# Designing a minibinder against the AbiEi antitoxin

The target is the AbiEi antitoxin of a type IV toxin-antitoxin system from Mucilaginibacter.

Target sequence: MNSTHQLIANKISRLAAGELAFPTDFRGMGSEDAIKMSLSRHTKENRLERLGHGVYLKAGKTAKIPAPETVAMAIARKDRVRIRPDGQLALFQLGLIESRPDELIYLTDGEPRSIKIGEQRLIFKSTTAKKLSLSDTTSGLLVLALDELGKDKVTDKLLAQITDKLSAIDKNKWTKDLQLASGWIYNLLHKLYQQTAK

Starting binder sequence: DDDDALDDLLDGASPPFLAAVFFQEDEAYDAFRRQVAAATGIDEDYLDILDDRIQDLLRRFARRLADDDDEDPYSFFRRFYQ

Co-folded model of the target and the binder:
Amino acid sequence: MNSTHQLIANKISRLAAGELAFPTDFRGMGSEDAIKMSLSRHTKENRLERLGHGVYLKAGKTAKIPAPETVAMAIARKDRVRIRPDGQLALFQLGLIESRPDELIYLTDGEPRSIKIGEQRLIFKSTTAKKLSLSDTTSGLLVLALDELGKDKVTDKLLAQITDKLSAIDKNKWTKDLQLASGWIYNLLHKLYQQTAK
Amino acid sequence: DDDDALDDLLDGASPPFLAAVFFQEDEAYDAFRRQVAAATGIDEDYLDILDDRIQDLLRRFARRLADDDDEDPYSFFRRFYQ
Repeated sequence: MNSTHQLIANKISRLAAGELAFPTDFRGMGSEDAIKMSLSRHTKENRLERLGHGVYLKAGKTAKIPAPETVAMAIARKDRVRIRPDGQLALFQLGLIESRPDELIYLTDGEPRSIKIGEQRLIFKSTTAKKLSLSDTTSGLLVLALDELGKDKVTDKLLAQITDKLSAIDKNKWTKDLQLASGWIYNLLHKLYQQTAK
Repeated sequence: DDDDALDDLLDGASPPFLAAVFFQEDEAYDAFRRQVAAATGIDEDYLDILDDRIQDLLRRFARRLADDDDEDPYSFFRRFYQ
């Protein structure tokens, strides 16, 4: 009996259906190659489903494929890297565009790569420390979204939509995020906040 | 050795082909996996173990051909991908 393969089988059996698993979850049970080969065999034996490069799901009748955003955050966490949505994804997450982008692009300080999850491509691309210093809250998303959109595309409809989101901002994060924004974004958001909140 | 064989693969690969691999087109990705498997002696039954190696090769290819040190692999391959 292969002790690496059986050790991994035992750990897989403890996962809930639909729980994500990565090869690094099994470190210490064998060599890196033995672990990867075992995960491939467990996938062929239907204990796991392979969602993409090094991304596995515990199989089961109640297993659901996680949202691509959930997969992206899980990958960032296991790799101990930061991610932030690219501007188009930020616009979508704020509800400022109606359709999920075909490519879900995340800015990262980790290794650039792409992963296909169902019909969605999940893209990790390099960025600056400045963009990664933006918070993962509404104010950080607004800075990224407005930077993508550009000054010339800011309509009265958009201003109303942004104003609606200002009631739920975290004031500490707001102050820090605006300091990282370009001048026109700072002036826009600062004015809107003063007009509507204080 | 494996590094020399993989360098030969990259030297013979076209940017449009590797862009299709980077963006996960099934035919291109499977074809490249098999080329890497042949170069490294990995059994076709275990192609999945090559995925990390393939990502490293794609990043290496993009970095070698980018004239601008600021161009990341996504931006590089986007130029060649429809």

All structures and binding effects described here are computed predictions, not measurements.

## Trial 1: Y74D

What happens when aspartate replaces Tyr74 in the binder's helix 5? Y74D is predicted to bind far worse than the start, which stays. The tyrosine rests against target Ile105, Ile123 and Lys125, whereas the variant cannot be placed reliably. A charge probably suits this largely nonpolar patch badly.

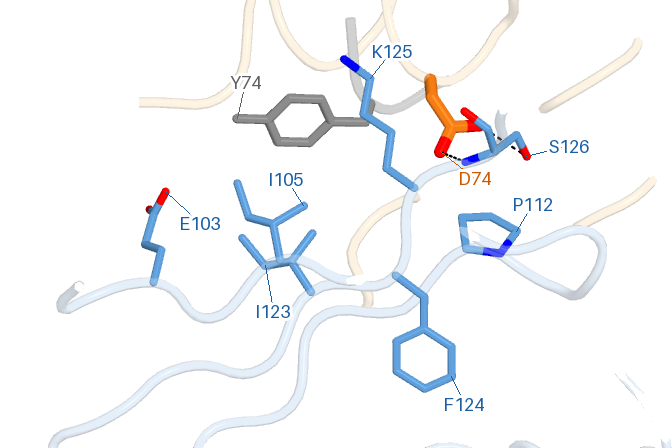
Y74D, with the old side chain gray, the new one orange, and target residues including Ile105, Ile123 and Lys125 blue. Only one of the repeated predictions is pictured each time, with dashes for its possible hydrogen bonds; the description keeps to bonds found in a majority of the models.

## Trial 2: P73A

And alanine for the neighbouring proline? P73A is a better predicted binder and becomes the best design so far. Pro73 leans on target Pro112, which alanine only grazes. Binder Gln55 and Arg63 also lose their contacts with target His53 and Glu111, respectively, so the contacts do not explain the gain.

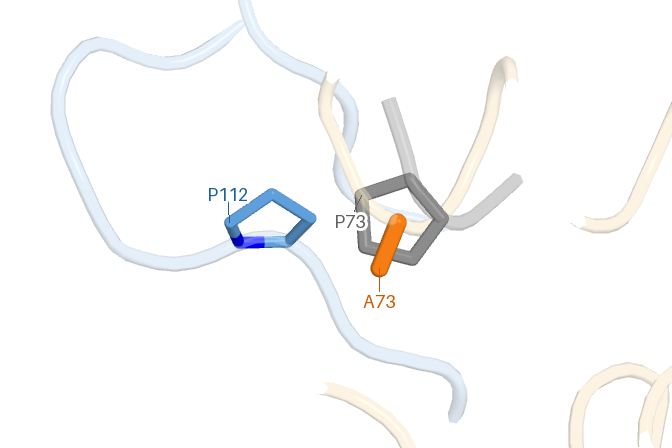
P73A beside target Pro112.

## Trial 3: R78Q and Y81L

How do glutamine in helix 5 and leucine in the following loop fare together? R78Q with Y81L is predicted to weaken binding and is dropped. Binder Arg78 forms a salt bridge with target Glu103, and Tyr81 brushes target Glu103 and Arg121; neither replacement keeps a lasting contact. The lost charge pair may matter, but its effect is not isolated.

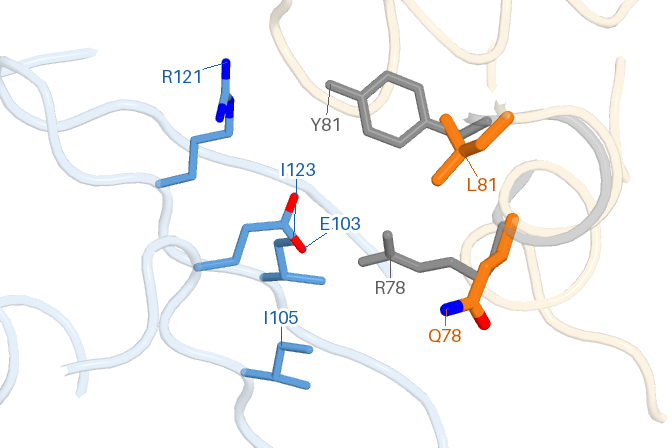
R78Q and Y81L near target Glu103 and Arg121.

## Trial 4: D52P

What does proline do in helix 4? D52P is a far poorer predicted binder than the best design so far. Asp52 pairs with target Lys36 and hydrogen-bonds to target His53, while the variant has no dependable placement. Proline can offer neither interaction and may also distort the helix.

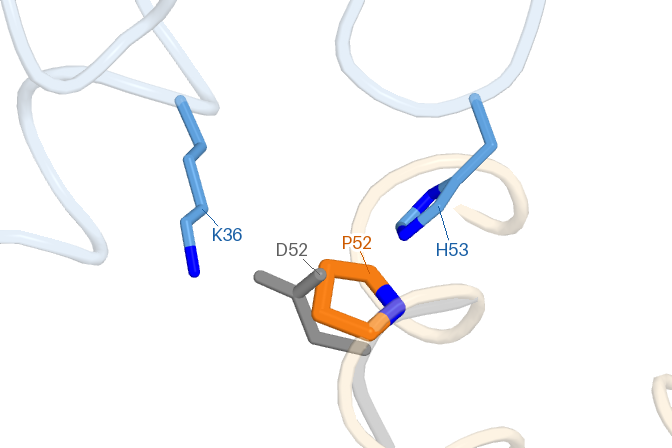
D52P overlaid on the earlier pose, with target Lys36 and His53.

## Trial 5: Q24T

Does shortening the binder's loop residue Gln24 matter? Q24T leaves predicted binding about the same and is not kept. Glutamine lies against target Ser114 and Lys116; threonine keeps the former and hydrogen-bonds to target Arg121. The exchange may roughly balance out.

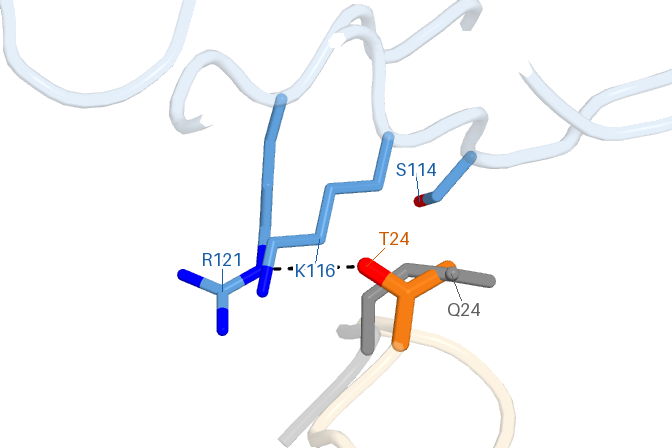
Q24T among target Ser114, Lys116 and Arg121.

## Trial 6: Y74I

What about isoleucine at binder position 74? Y74I is predicted to bind far better and joins P73A in the best design so far. Tyrosine touches target Ile123 and Lys125, yet isoleucine makes no consistent contact here. Elsewhere, binder Asp45 gains packing against target Lys44, and binder Gln55 against target His53, while binder Asp72 lets go of target Pro112 and Ser126. The smaller side chain may let the binder settle differently.

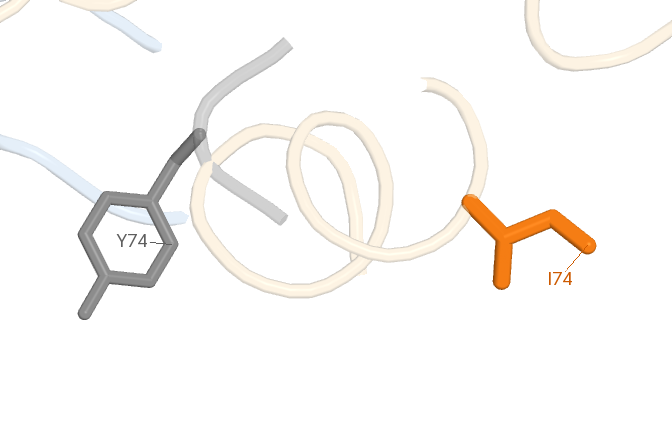
Y74I, with the old binder overlaid on the new pose and no target residue near enough to draw.

## Trial 7: L47Y and Q55E

Suppose helix 4 receives both a ring and a negative charge? L47Y with Q55E is a poorer predicted binder and is set aside. Tyr47 meets target Arg50 as leucine does. Glu55 keeps glutamine's contact with target His53 and adds a salt bridge to target Arg113. These contacts neither explain the decline nor show which replacement causes it.

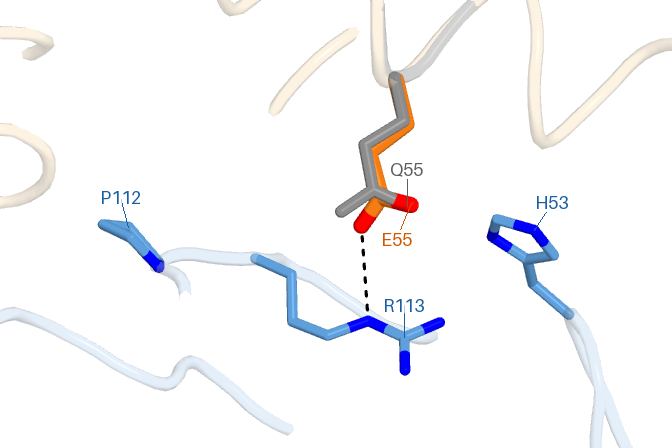
Q55E with target His53, Pro112 and Arg113.

## Trial 8: D45W and D48V

What if two binder aspartates turn hydrophobic? D45W with D48V is predicted to weaken binding greatly, leaving no trustworthy bound arrangement. In its loop, Asp45 pairs with target Lys44 and makes a backbone hydrogen bond to target Ser40. In helix 4, Asp48 pairs with target Arg50 and hydrogen-bonds to target Tyr56 and the Gly54 backbone. This basic patch likely prefers acids, though either replacement could be responsible; both aspartates stay.

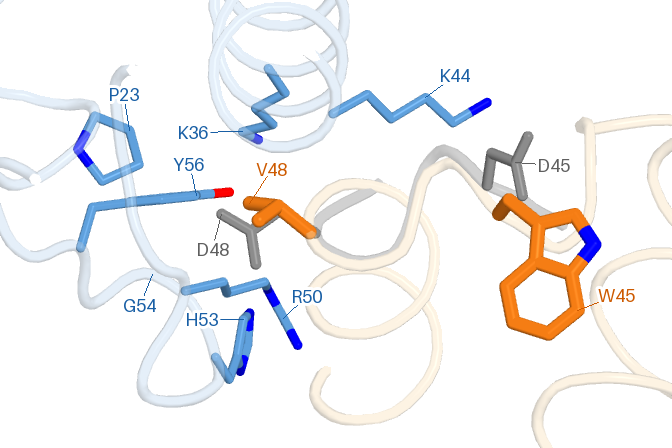
D45W and D48V overlaid on the earlier pose, near target Lys44, Arg50 and Tyr56.

## Trial 9: F80L

How does leucine compare with Phe80 in helix 5? F80L is predicted to bind far worse and is discarded. The ring only skims target Pro112, and leucine has no persistent partner. Binder Asp45 also loses contacts with target Ser40 and Lys44, suggesting that Phe80 may support the binder's overall shape.

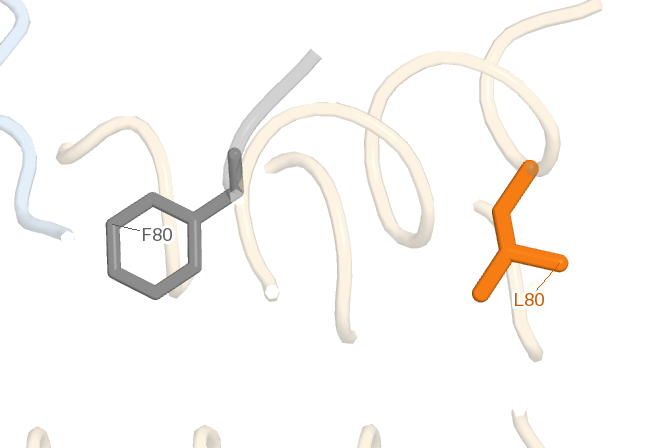
F80L, with the old binder overlaid on the new pose and no target residue in drawing range.

## Trial 10: F22Y and I49V

What do two conservative replacements add up to? F22Y with I49V is a much poorer predicted binder, so neither is kept. Phe22, in helix 2, contacts target Arg113 and Ser114; Ile49, in helix 4, sits against target Asp33 and Lys36. The variant's position is uncertain, and the added hydroxyl, the lost carbon or both could be the cause.

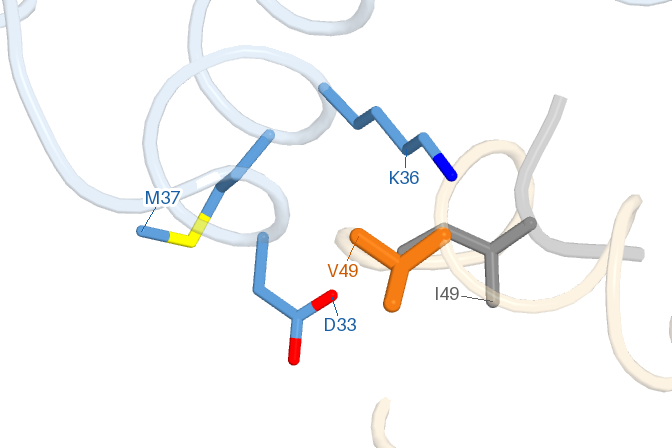
I49V beside target Asp33, Lys36 and Met37.

## Trial 11: Y46F

What follows from removing the hydroxyl of the binder's loop residue Tyr46? Y46F is predicted to weaken binding sharply, and tyrosine stays. Both rings lie against target Met37 and Ser40, so the contacts leave this loss unexplained.

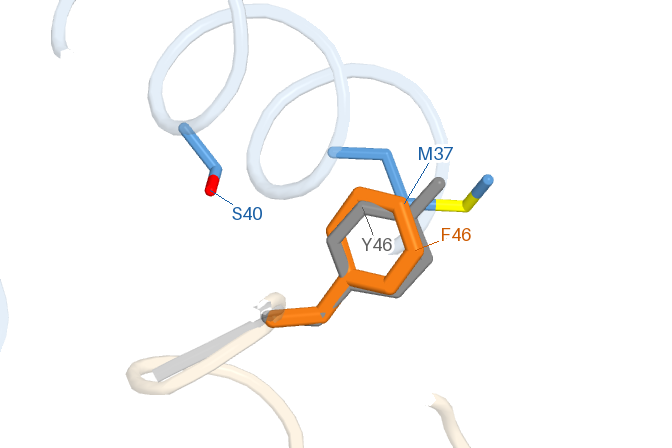
Y46F with target Met37 and Ser40.

## Trial 12: I49Q

How does a polar side chain fare at binder position 49? I49Q is predicted to bind much worse than the best design so far. Isoleucine nestles against target Asp33 and Lys36, whereas the variant finds no convincing fit. Even charged residues have nonpolar carbons, which isoleucine may cover better than flexible glutamine.

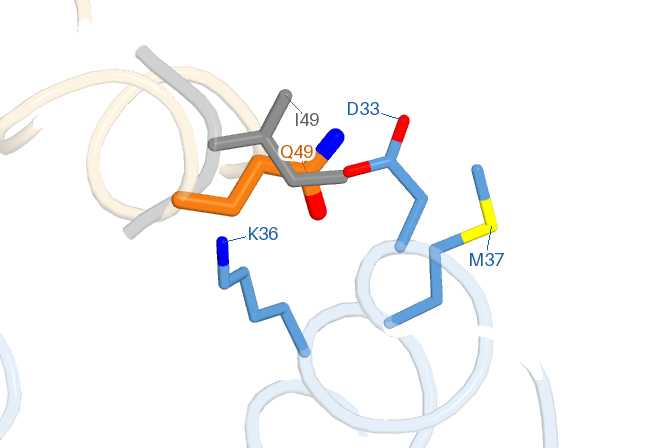
I49Q overlaid on the earlier pose, with target Asp33, Lys36 and Met37.

## Trial 13: D48Y

And replacing binder Asp48 alone, with tyrosine? D48Y is a far poorer predicted binder, with no reliable docking, and is dropped. Aspartate fits against target Lys36 and Tyr56 while bonding to target Arg50, Gly54 and Tyr56. A bulky neutral ring probably cannot reproduce that compact polar network.

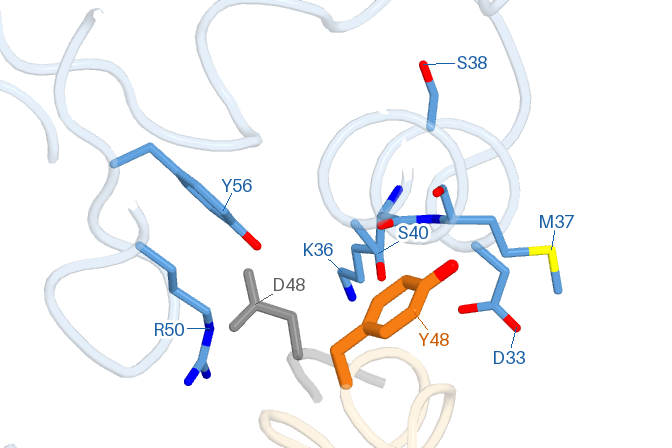
D48Y overlaid on the earlier pose, near target Lys36, Arg50 and Tyr56.

## Trial 14: Q55E and Y81E

What comes of glutamates in both helix 4 and the terminal loop? Q55E with Y81E is predicted to strengthen binding, and both enter the best design so far. Glu55 retains contact with target His53 and gains a salt bridge to target Arg113. Binder position 81 trades packing against target Pro112 for a place near the like-charged target Glu103. The bridge may help, but it also forms in trial 7, so neither replacement earns the credit alone.

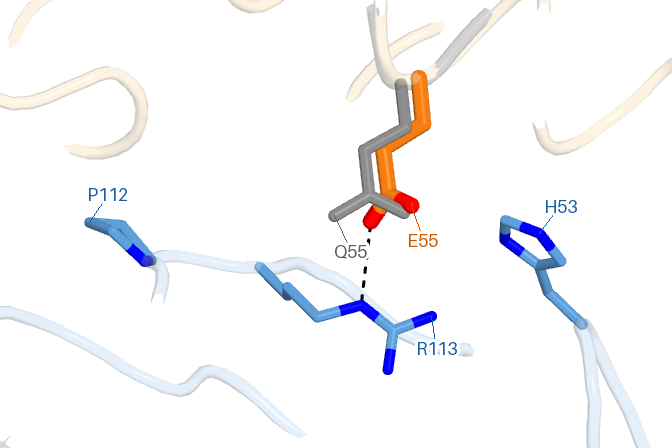
Q55E beside target His53, Pro112 and Arg113.

## Trial 15: Y46G

What if binder Tyr46 loses its entire side chain? Y46G is predicted to bind about equally well and is not carried forward. Packing against target Met37 and Ser40 dwindles to a light touch on Met37, but binder Asp43 now meets that methionine, perhaps compensating. Despite the Y46F result, the hydroxyl does not appear essential.

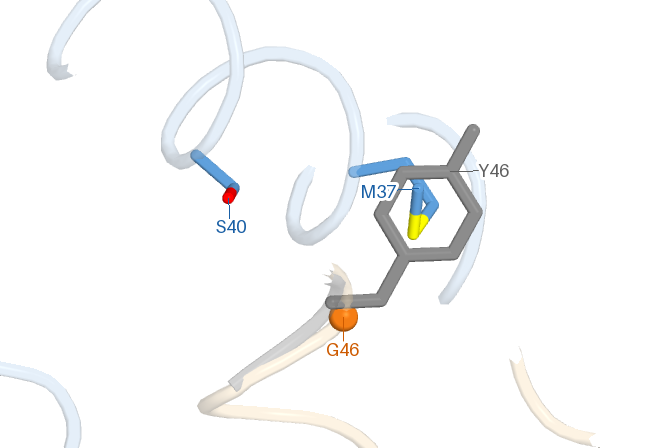
Y46G with target Met37 and Ser40.

## Trial 16: I74M

How does methionine do at binder position 74? I74M is predicted to bind far worse, so isoleucine stays. In the best design so far, Ile74 now rests on target Ile123 and Lys125. Methionine holds no stable contact, and binder Arg78 loses its bridge to target Glu103. A compact, branched hydrophobic residue may seat helix 5 better.

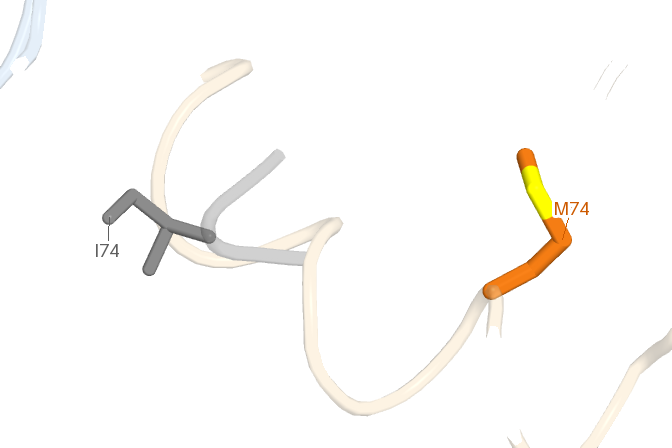
I74M, with the old binder overlaid on the new pose and no target residue close enough to show.

## Trial 17: F23Q

What about glutamine for Phe23 in helix 2? F23Q is predicted to weaken binding greatly and is rejected. Phenylalanine covers target Arg121 and Ile123, with a backbone hydrogen bond to that arginine; the variant's placement is unresolved. Glutamine has the same backbone, so the ring's nonpolar bulk is likely what it lacks.

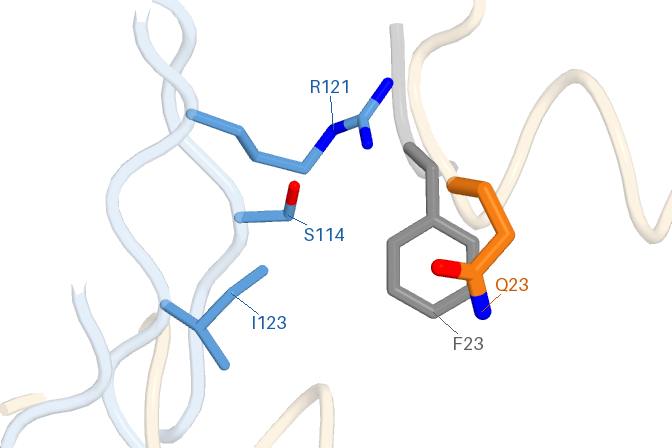
F23Q overlaid on the earlier pose, with target Ser114, Arg121 and Ile123.

## Trial 18: D52E

Does length matter at binder position 52 if the charge stays? D52E is a far poorer predicted binder and is not adopted. Glutamate keeps the bridge to target Lys36 but loses the hydrogen bond to target His53 and approaches target Asp33. The extra carbon plausibly brings repulsion.

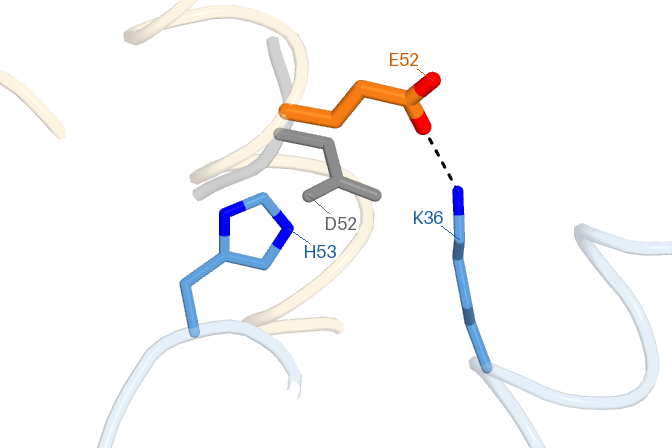
D52E with target Lys36 and His53.

## The resulting design

The overall best carries Q55E, P73A, Y74I and Y81E. It is predicted to bind far better than the start, with a confidently modelled interface.

Final sequence: DDDDALDDLLDGASPPFLAAVFFQEDEAYDAFRRQVAAATGIDEDYLDILDDRIEDLLRRFARRLADDDDEDAISFFRRFEQ

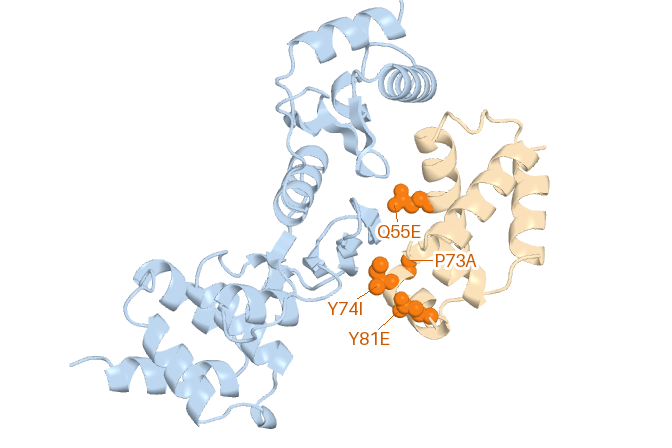
The final complex, with the target pale blue, the binder pale orange and the side chains that differ from the start as orange spheres.

## What does this target want from a binder?

The predictions favor acids facing the target's basic residues, especially binder Asp48 at target Arg50 and Asp52 at target Lys36. Binder Asp45, Glu55 and Arg78 add charge pairs with target Lys44, Arg113 and Glu103, respectively, though none is tested alone.

They also favor hydrophobic binder residues of particular shapes: aromatic Phe23 and branched Ile74 around target Ile123, Ile49 against target Lys36, and Phe80 despite its scant contact. Alanine is preferred to proline at binder position 73, while position 24 tolerates threonine and position 46 tolerates glycine but not phenylalanine.

In the binder, the predictions argue against proline or glutamate at 52, tyrosine at 48, glutamine at 23 or 49, aspartate or methionine at 74, and leucine at 80.